Variants of a nanobody against a DNA repair methyltransferase

The target was methylated-DNA--protein-cysteine methyltransferase from Niabella.

Target sequence: MTQYVYKEITSPTGPLRLITDGKHLIGVLWKPFDDAEGLIQDAAHPVLVRTEEQLAAYFAGKRQQFELPLKFIGTDFQKRVWELLLDIPFGQTISYGEMAKRVGDIKTVRAVGGALNKNPIPIIVPCHRVVGSDGKMVGFGGGVANKIYLLDLENPKQQLALW

Starting nanobody, numbered sequentially along the chain: QLQLVESGGGLVQAGGSMRLSCAASRNIIGDLVGWHRQAPGKQRELVAKIRYEFPVYADSVKGRFTISRDNTKNTVYLQMNSLKVEDTAVYYCAAFDLEKIESYWGQGTQVTVSS

The predicted pose of the binder on its target:
């Protein structure tokens, strides 16, 4: 029986809930946190402590790549999209259309957007690096403010045109 | 509408310290706020920025400058230590409303570091 374990941390994107299945990081959630039924709080769990340390270093500008054991829970299509996100380098972005091409079918752009919106491990699995080309800020689980914050953190010269 | 007013600039000898303040006309909790500077003949550059309690610094000022904020006073501070002649610039307070995707700038305050 898989026992899910969590801890909650502060961040410049607001509070985060980190979730592990004991061996892998399986979730990063923004508020609102749904009830914790079936989850056990353990702030000292090794996977969660390692995740917190790497996130702190990332937010401080000291880390650009994560080295964490990840496990995706989702459909085969969702997992393919989420795995391809890991190929987008820090400080770079691609369009939804380019992501659909990488999936193998440009006609899937709407389905790609849906999969990105359901990313279970945002920030670490960088769905924020997929952006609209036409000035439309599409959904991001942490909200538009947090998406823009992450993009500014990763590439401040590109964001200087915004401020 | 957000107004930002810088204070604290002036003349200081190299190796000295100075603190800049930026008073905001409204609550800036949740905004990305910070300091930029522009030296004569140079492009404006980021010095430091902060959201909530999480600062980010330009490499040229790490270890010498500290950004902080007091949300009860809607004020952002820049403590500048171990100042160098190269730090001479007009320093601008800036705030970015991440929800509206809008930026606001102060008028700037001159910092002059003499050798």
């Amino acid at each position: 029986m898989t026992q899910y374990v969590y801890k909650e941390i502060t961040s410049p994107t607001g509070p985060l809930r980190l979730i592990t299945d004991g061996k892998h990081l399986i979730g990063v959630l923004w508020k609102p946190f749904d009830d914790a039924e079936g989850l056990i709080q353990d702030a000292a769990h090794p996977v969660l402590v390692r995740t917190e340390e790497q996130l702190a270093a990332y937010f401080a500008g000291k880390r650009q790549q994560f080295e964490l054991p990840l496990k995706f829970i989702g459909t085969d299509f969702q997992k393919r999209v989420w795995e391809l996100l890991l190929d987008i380098p820090f400080g770079q972005t691609i369009s939804y259309g380019e992501m659909a091409k990488r999936v193998g079918d440009i006609k899937t752009v709407r389905a790609v957007g849906g999969a990105l919106n359901k990313n279970p491990i945002p920030i670490i699995v960088p769905c924020h690096r997929v952006v609209g080309s036409d000035g439309k800020m599409v959904g991001f689980g942490g909200g538009v403010a947090n998406k823009i914050y992450l993009l500014d953190l990763e590439n401040p010269k590109q964001q200087l045109a915004l401020w | 509408q957000l107004q930002l007013v810088e204070s604290g600039g002036g003349l200081v000898q190299a190796g000295g310290s100075m603190r800049l303040s930026c008073a905001a006309s409204r609550n800036i909790i949740g905004d990305l706020v910070g300091w930029h500077r522009q030296a004569p003949g140079k492009q404006r550059e980021l010095v430091a920025k902060i959201r909530y309690e999480f600062p980010v610094y330009a490499d040229s000022v790490k270890g010498r400058f500290t950004i902080s904020r007091d949300n009860t006073k809607n004020t952002v501070y820049l403590q500048m230590n171990s100042l160098k002649v190269e730090d001479t610039a007009v320093y601008y307070c800036a705030a970015f409303d991440l929800e509206k995707i809008e930026s606001y700038w102060g008028q700037g305050t001159q910092v002059t570091v003499s050798s």

Nothing here was measured: all structures and binding effects were computational predictions.

Step 1 changed the binder's A to M at position 95, in CDR3. The predicted verdict was destabilizing for binding. The alanine had only grazed the target's W163, and the variant could not be placed reliably on the target, perhaps because methionine needed more room.

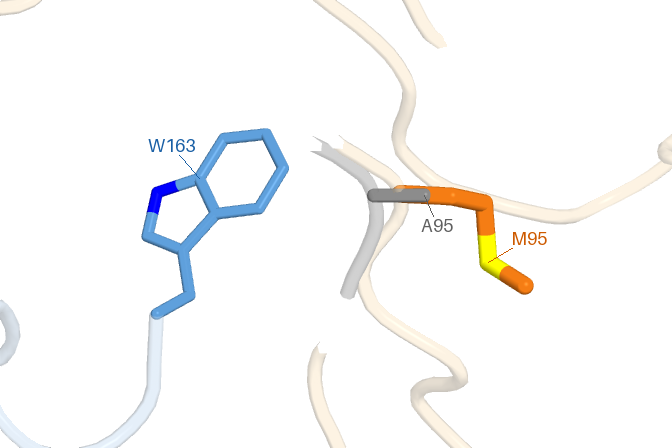
A to M at position 95 beside target W163, with the old side chain in gray, the new one in orange and the target in blue. Throughout, dashed lines are the polar contacts of just the one model drawn; some don't hold up in repeat predictions, and the text doesn't count them.

After step 2, L to V at position 98 in CDR3, the predicted affinity was far lower. Leucine had rested against A145, I148 and Y149 on a target helix. Valine gave no dependable model of the complex, suggesting it was too short to cover this hydrophobic patch.

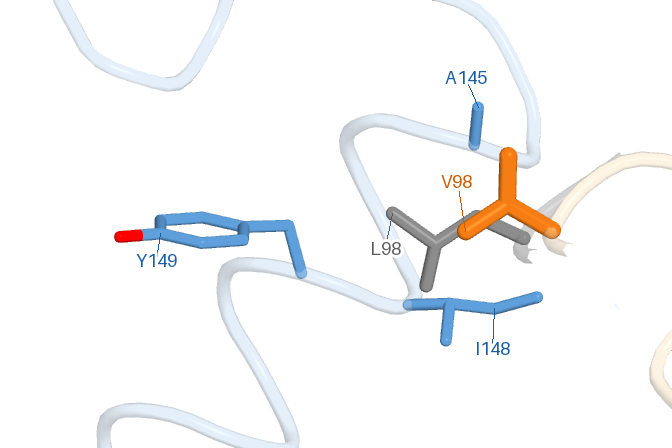
L to V at position 98, with target A145, I148 and Y149.

Step 3 paired F to L at position 54, in CDR2, with F to V at position 96, in CDR3. The modelled effect on binding, judged against the current lead, was a large reduction. F54 had covered the target's T10, S11 and P12, while F96 met its I148, L162 and W163. With both rings gone, no convincing binding mode emerged, and neither change could be blamed alone.

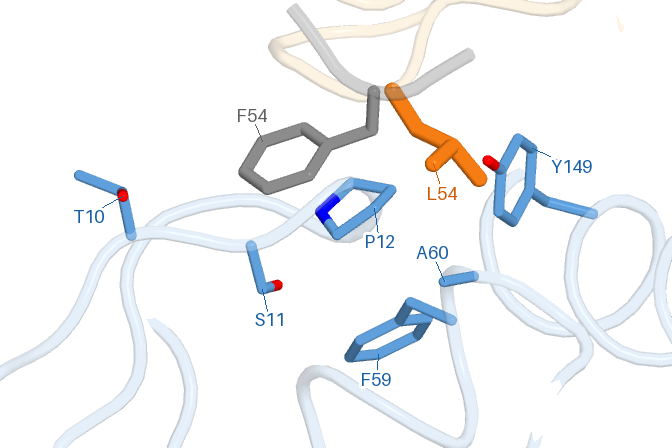
F to L at position 54, with target residues including T10, S11 and P12.

Step 4, R to L at position 51 in CDR2, was computed to be strongly destabilizing for binding. Arginine had hydrogen-bonded to the target's P12 backbone and to N146, and leaned on its Y149. A leucine side chain cannot donate hydrogen bonds, which may be why the variant's placement was uncertain.

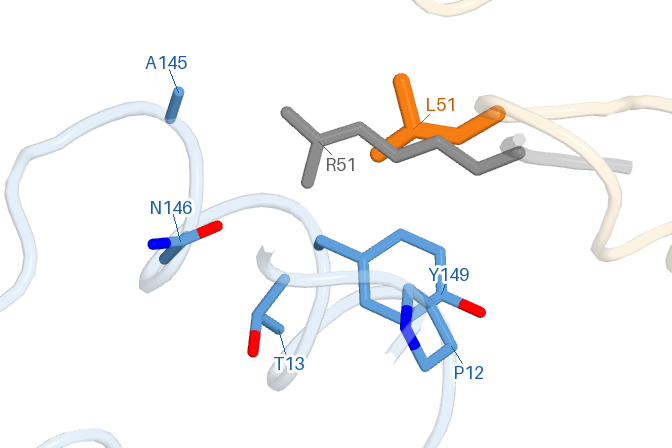
R to L at position 51, with target residues including P12, N146 and Y149.

After step 5, R to Y at position 51 with I to E at position 101 in CDR3, the expected affinity was much lower. No reliable complex was found. Tyrosine may have been too rigid to reproduce arginine's bonds, and glutamate put a charge where isoleucine had touched the target's hydrophobic I148. Either could have done the damage.

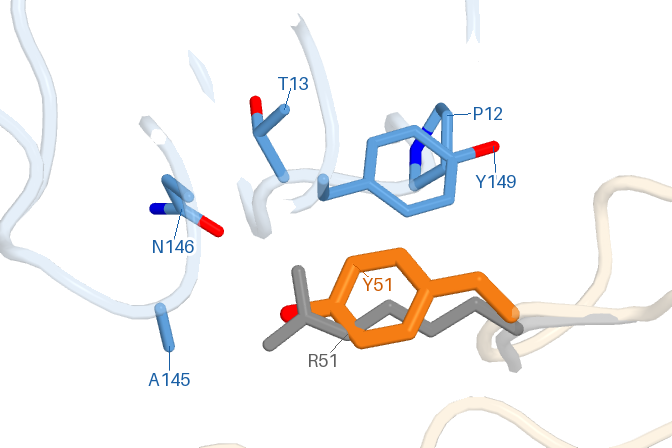
R to Y at position 51, overlaid on the earlier design's pose, near target P12, N146 and Y149.

In step 6, the predicted effect of S to Y at position 103, in CDR3, was a reduction in binding. The small serine had sat against the target's W163. A bulky ring may have crowded that spot, though the variant's structure was too uncertain to show it.

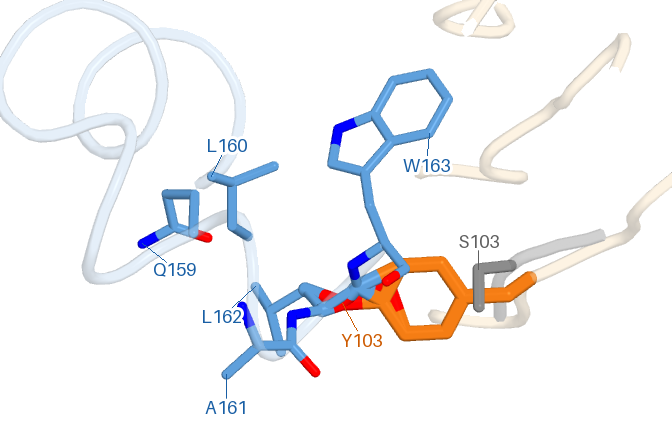
S to Y at position 103, with the target stretch from Q159 to W163.

Step 7 changed L to I at position 98, and the computed verdict was strongly destabilizing for binding. Leucine's fit against the target's A145, I148 and Y149 gave way to a poorly defined complex. Isoleucine is the same size but, like valine, branches next to the backbone, so shape appeared to matter as well as hydrophobicity.

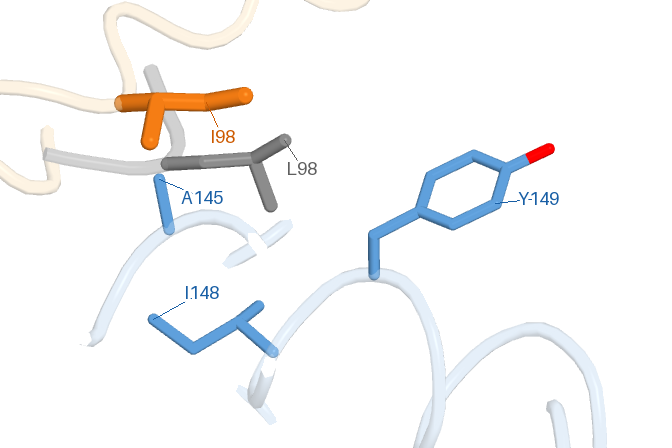
L to I at position 98, with target A145, I148 and Y149.

After step 8, F to L at position 96, the predicted affinity was higher. Leucine kept the contacts with the target's L162 and W163 and gave up I148, while the binder's I101 gained a contact with target L162. The smaller side chain may have let CDR3 settle more comfortably against the target's tail. This variant became the current lead.

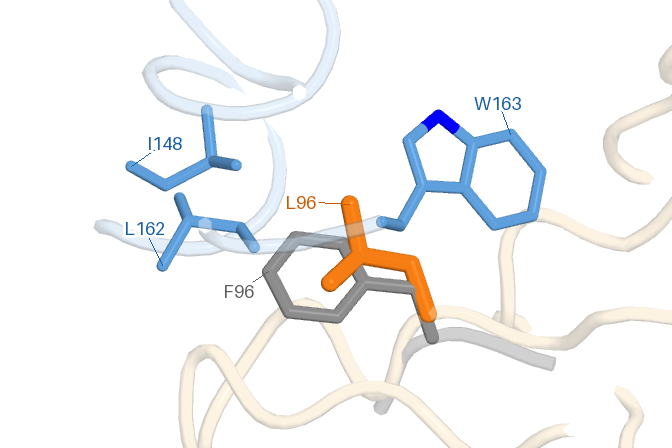
F to L at position 96, with target I148, L162 and W163.

In step 9, the modelled effect of S to K at position 103, judged against the current lead, was a reduction in binding. In that lead, serine hydrogen-bonded to the backbone of the target's L162. Lysine bonded to the target's A161 backbone instead and lay against L162. Together with the tyrosine result, this suggested a preference for a small residue.

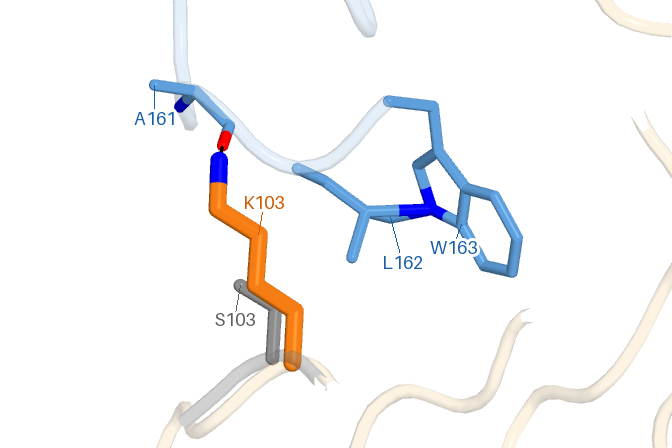
S to K at position 103, with target A161, L162 and W163.

Step 10, L to N at position 98, was predicted to be strongly destabilizing for binding. The variant had no trustworthy bound arrangement. A polar amide was probably a poor substitute for leucine against the target's A145, I148 and Y149, since burying it costs hydrogen bonds to water.

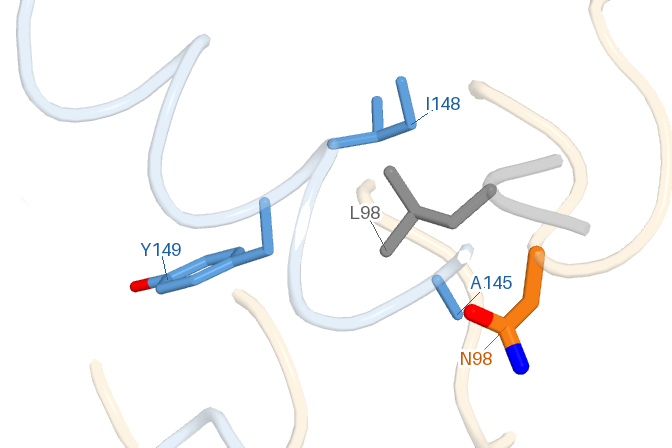
N in place of L at position 98, overlaid on the earlier design's pose, with target A145, I148 and Y149.

After step 11, R to K at position 51 with Y to K at position 52, the computed affinity was higher. K51 kept the hydrogen bond to the target's P12 backbone and the contact with Y149, but lost the bond to N146. K52 only brushed the target's S11 and G14, whereas tyrosine had rested on P12. Elsewhere, binder V56 reached target A60, and binder E99 left target A145. These trades did not clearly explain the gain or single out either change. Both were carried forward.

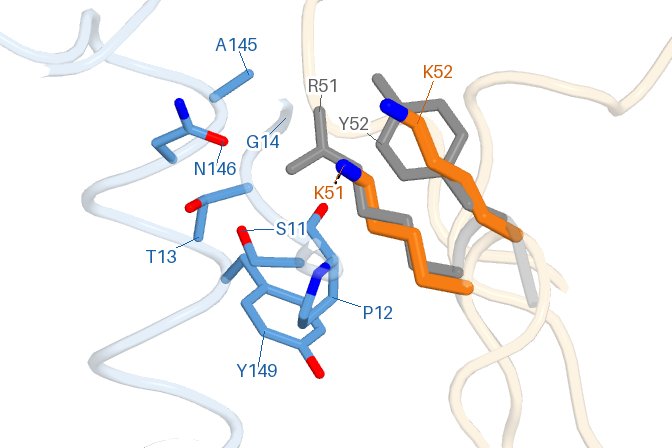
R to K at position 51 and Y to K at position 52, with target residues including S11, P12, G14, N146 and Y149.

Step 12 combined L to I at position 32, in CDR1, with I to L at position 101. The predicted effect on binding was a large reduction. I32 still met the target's Y149 and W163 and added D152, and L101 still met its I148 and L162. However, the binder's sensitive L98 lost contact with target Y149, a possible indirect cost of one or both changes.

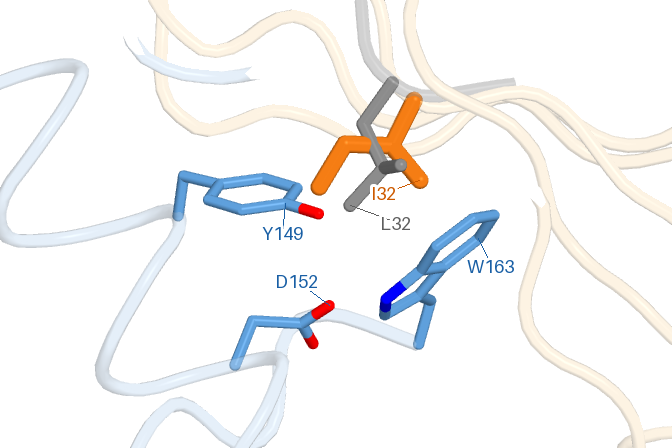
L to I at position 32, with target Y149, D152 and W163.

Step 13 combined G to D at position 30, in CDR1, with K to Y at position 52. The modelled verdict was stabilizing for binding. The restored tyrosine lay on the target's P12 again, replacing lysine's glancing contacts, while position 30 had no lasting contact before or after. Aromatic rings pair well with proline, a plausible explanation, though D30 may also have contributed. Both changes entered the current lead.

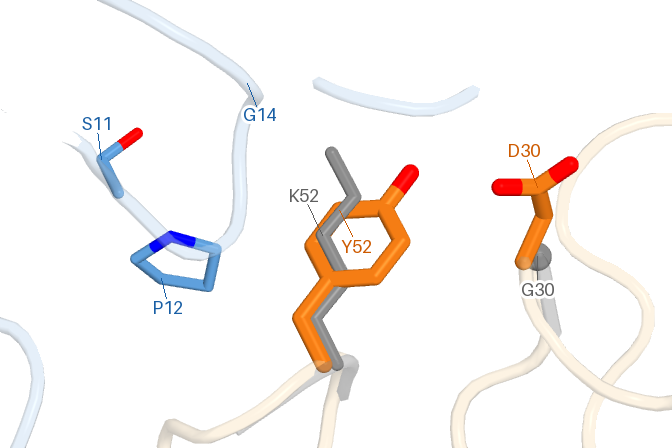
K to Y at position 52 and G to D at position 30, with target S11, P12 and G14.

After step 14, Y to N at position 52, the predicted affinity was far lower. Asparagine formed a hydrogen bond to the target's P12 backbone but lost the packing on that proline. The bond apparently could not make up for the ring's broad surface in this design.

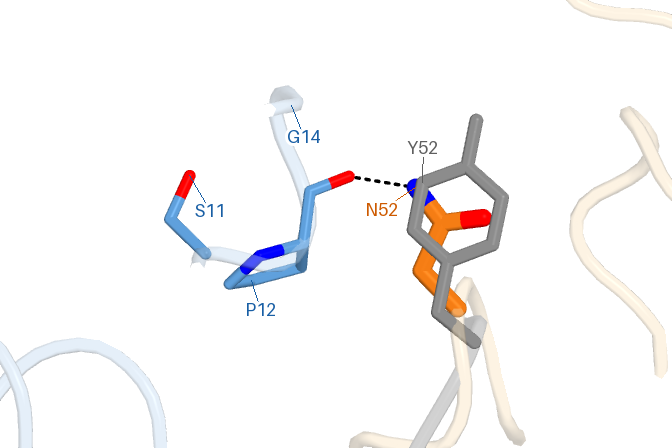
Y to N at position 52, with target S11, P12 and G14.

In step 15, the computed effect of F to Q at position 54 with L to M at position 96 was a large reduction in binding. F54 had covered the target's T10 to P12, and L96 its L162 and W163, but the variant could not be positioned with confidence. Losing the ring was a plausible cause, although, as in step 3, position 96 changed too.

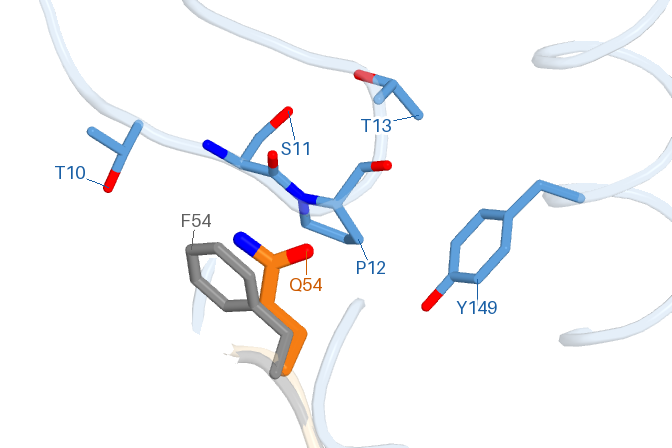
F to Q at position 54, overlaid on the earlier design's pose, near target T10, S11 and P12.

Step 16, G to Y at position 34 in CDR1, was predicted to be stabilizing for binding. Glycine had scarcely reached the target's W163, whereas tyrosine pressed against its D152 and hydrogen-bonded to it. The binder's L32 also gained contact with D152, while its L32, H36 and K49 all lost contact with W163. A closer fit around the aspartate seemed to outweigh those losses, and the variant became the current lead.

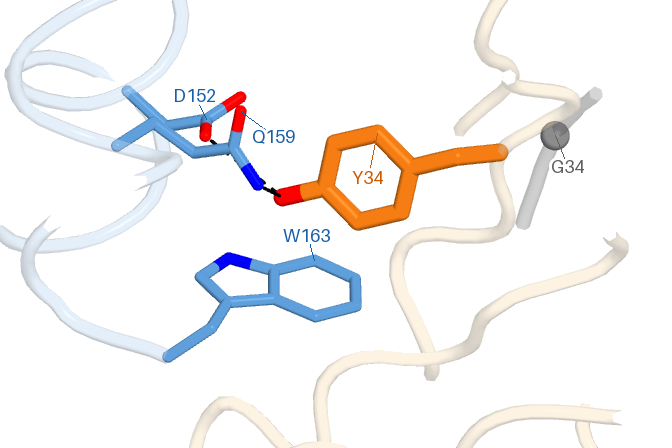
G to Y at position 34, with target D152, Q159 and W163.

After step 17, Y to M at position 52 with V to M at position 56, the expected affinity was much lower. M52 only skimmed the target's S11 and P12, giving up tyrosine's hold on the proline, and M56 met the target's G61 instead of A60. Either shift could have loosened CDR2.

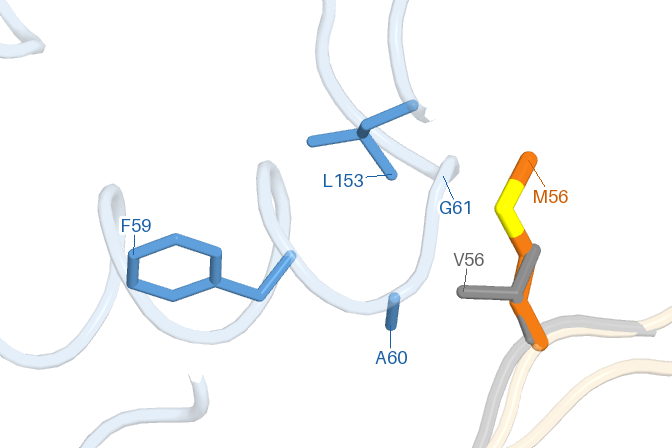
V to M at position 56, with target F59, A60, G61 and L153.

In step 18, the predicted effect of P to L at position 55, in CDR2, was a large reduction in binding. Both side chains made only faint contact with the target's F59 and A60, so direct contacts did not explain it. The binder's K51 did lose its packing on target P12, suggesting that proline had helped hold the loop in shape.

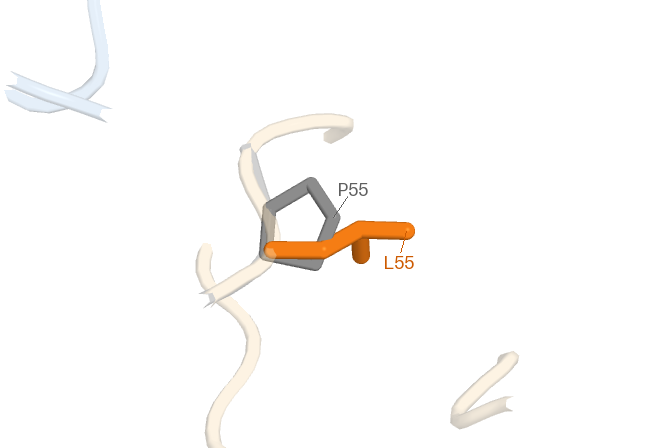
P to L at position 55, with no target residue near enough to draw.

The best design overall came from step 16, and its predicted binding was far better than the start's, with a confidently modelled interface. It carried G to D at position 30, G to Y at position 34, R to K at position 51 and F to L at position 96.

Final sequence: QLQLVESGGGLVQAGGSMRLSCAASRNIIDDLVYWHRQAPGKQRELVAKIKYEFPVYADSVKGRFTISRDNTKNTVYLQMNSLKVEDTAVYYCAALDLEKIESYWGQGTQVTVSS

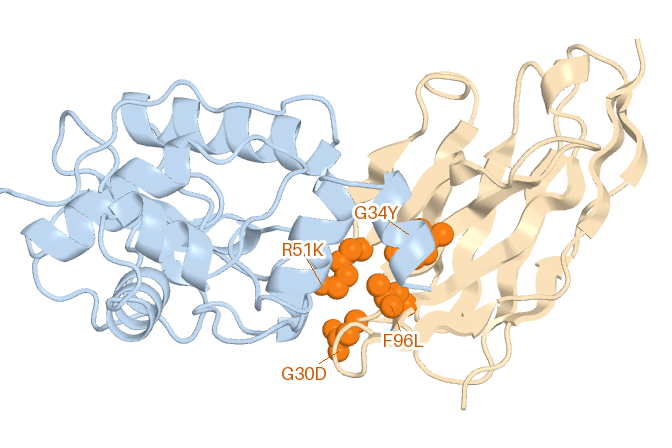
The whole final complex, with the target in pale blue, the binder in pale orange and side chains that differ from the start as orange spheres.

Against this target's helix and tail, the predictions favored precisely shaped hydrophobic side chains: binder L98 on target A145, I148 and Y149, binder I101 on I148, and leucine over phenylalanine at binder position 96, beside W163. Around the target's D152, they favored a hydrogen-bonding tyrosine at binder position 34, alongside packing from L32 and a salt bridge from K49, which was never varied. At the target's P12 loop, they favored a long, positively charged hydrogen bond donor at binder position 51 and aromatic rings at 52 and 54, though position 54 was never changed alone.

The predictions argued against valine, isoleucine or asparagine at binder position 98, large side chains at 95 and 103, leucine at 51, asparagine at 52, and leucine in place of the proline at 55. Even a swap that preserved size or added a hydrogen bond could sharply weaken predicted binding.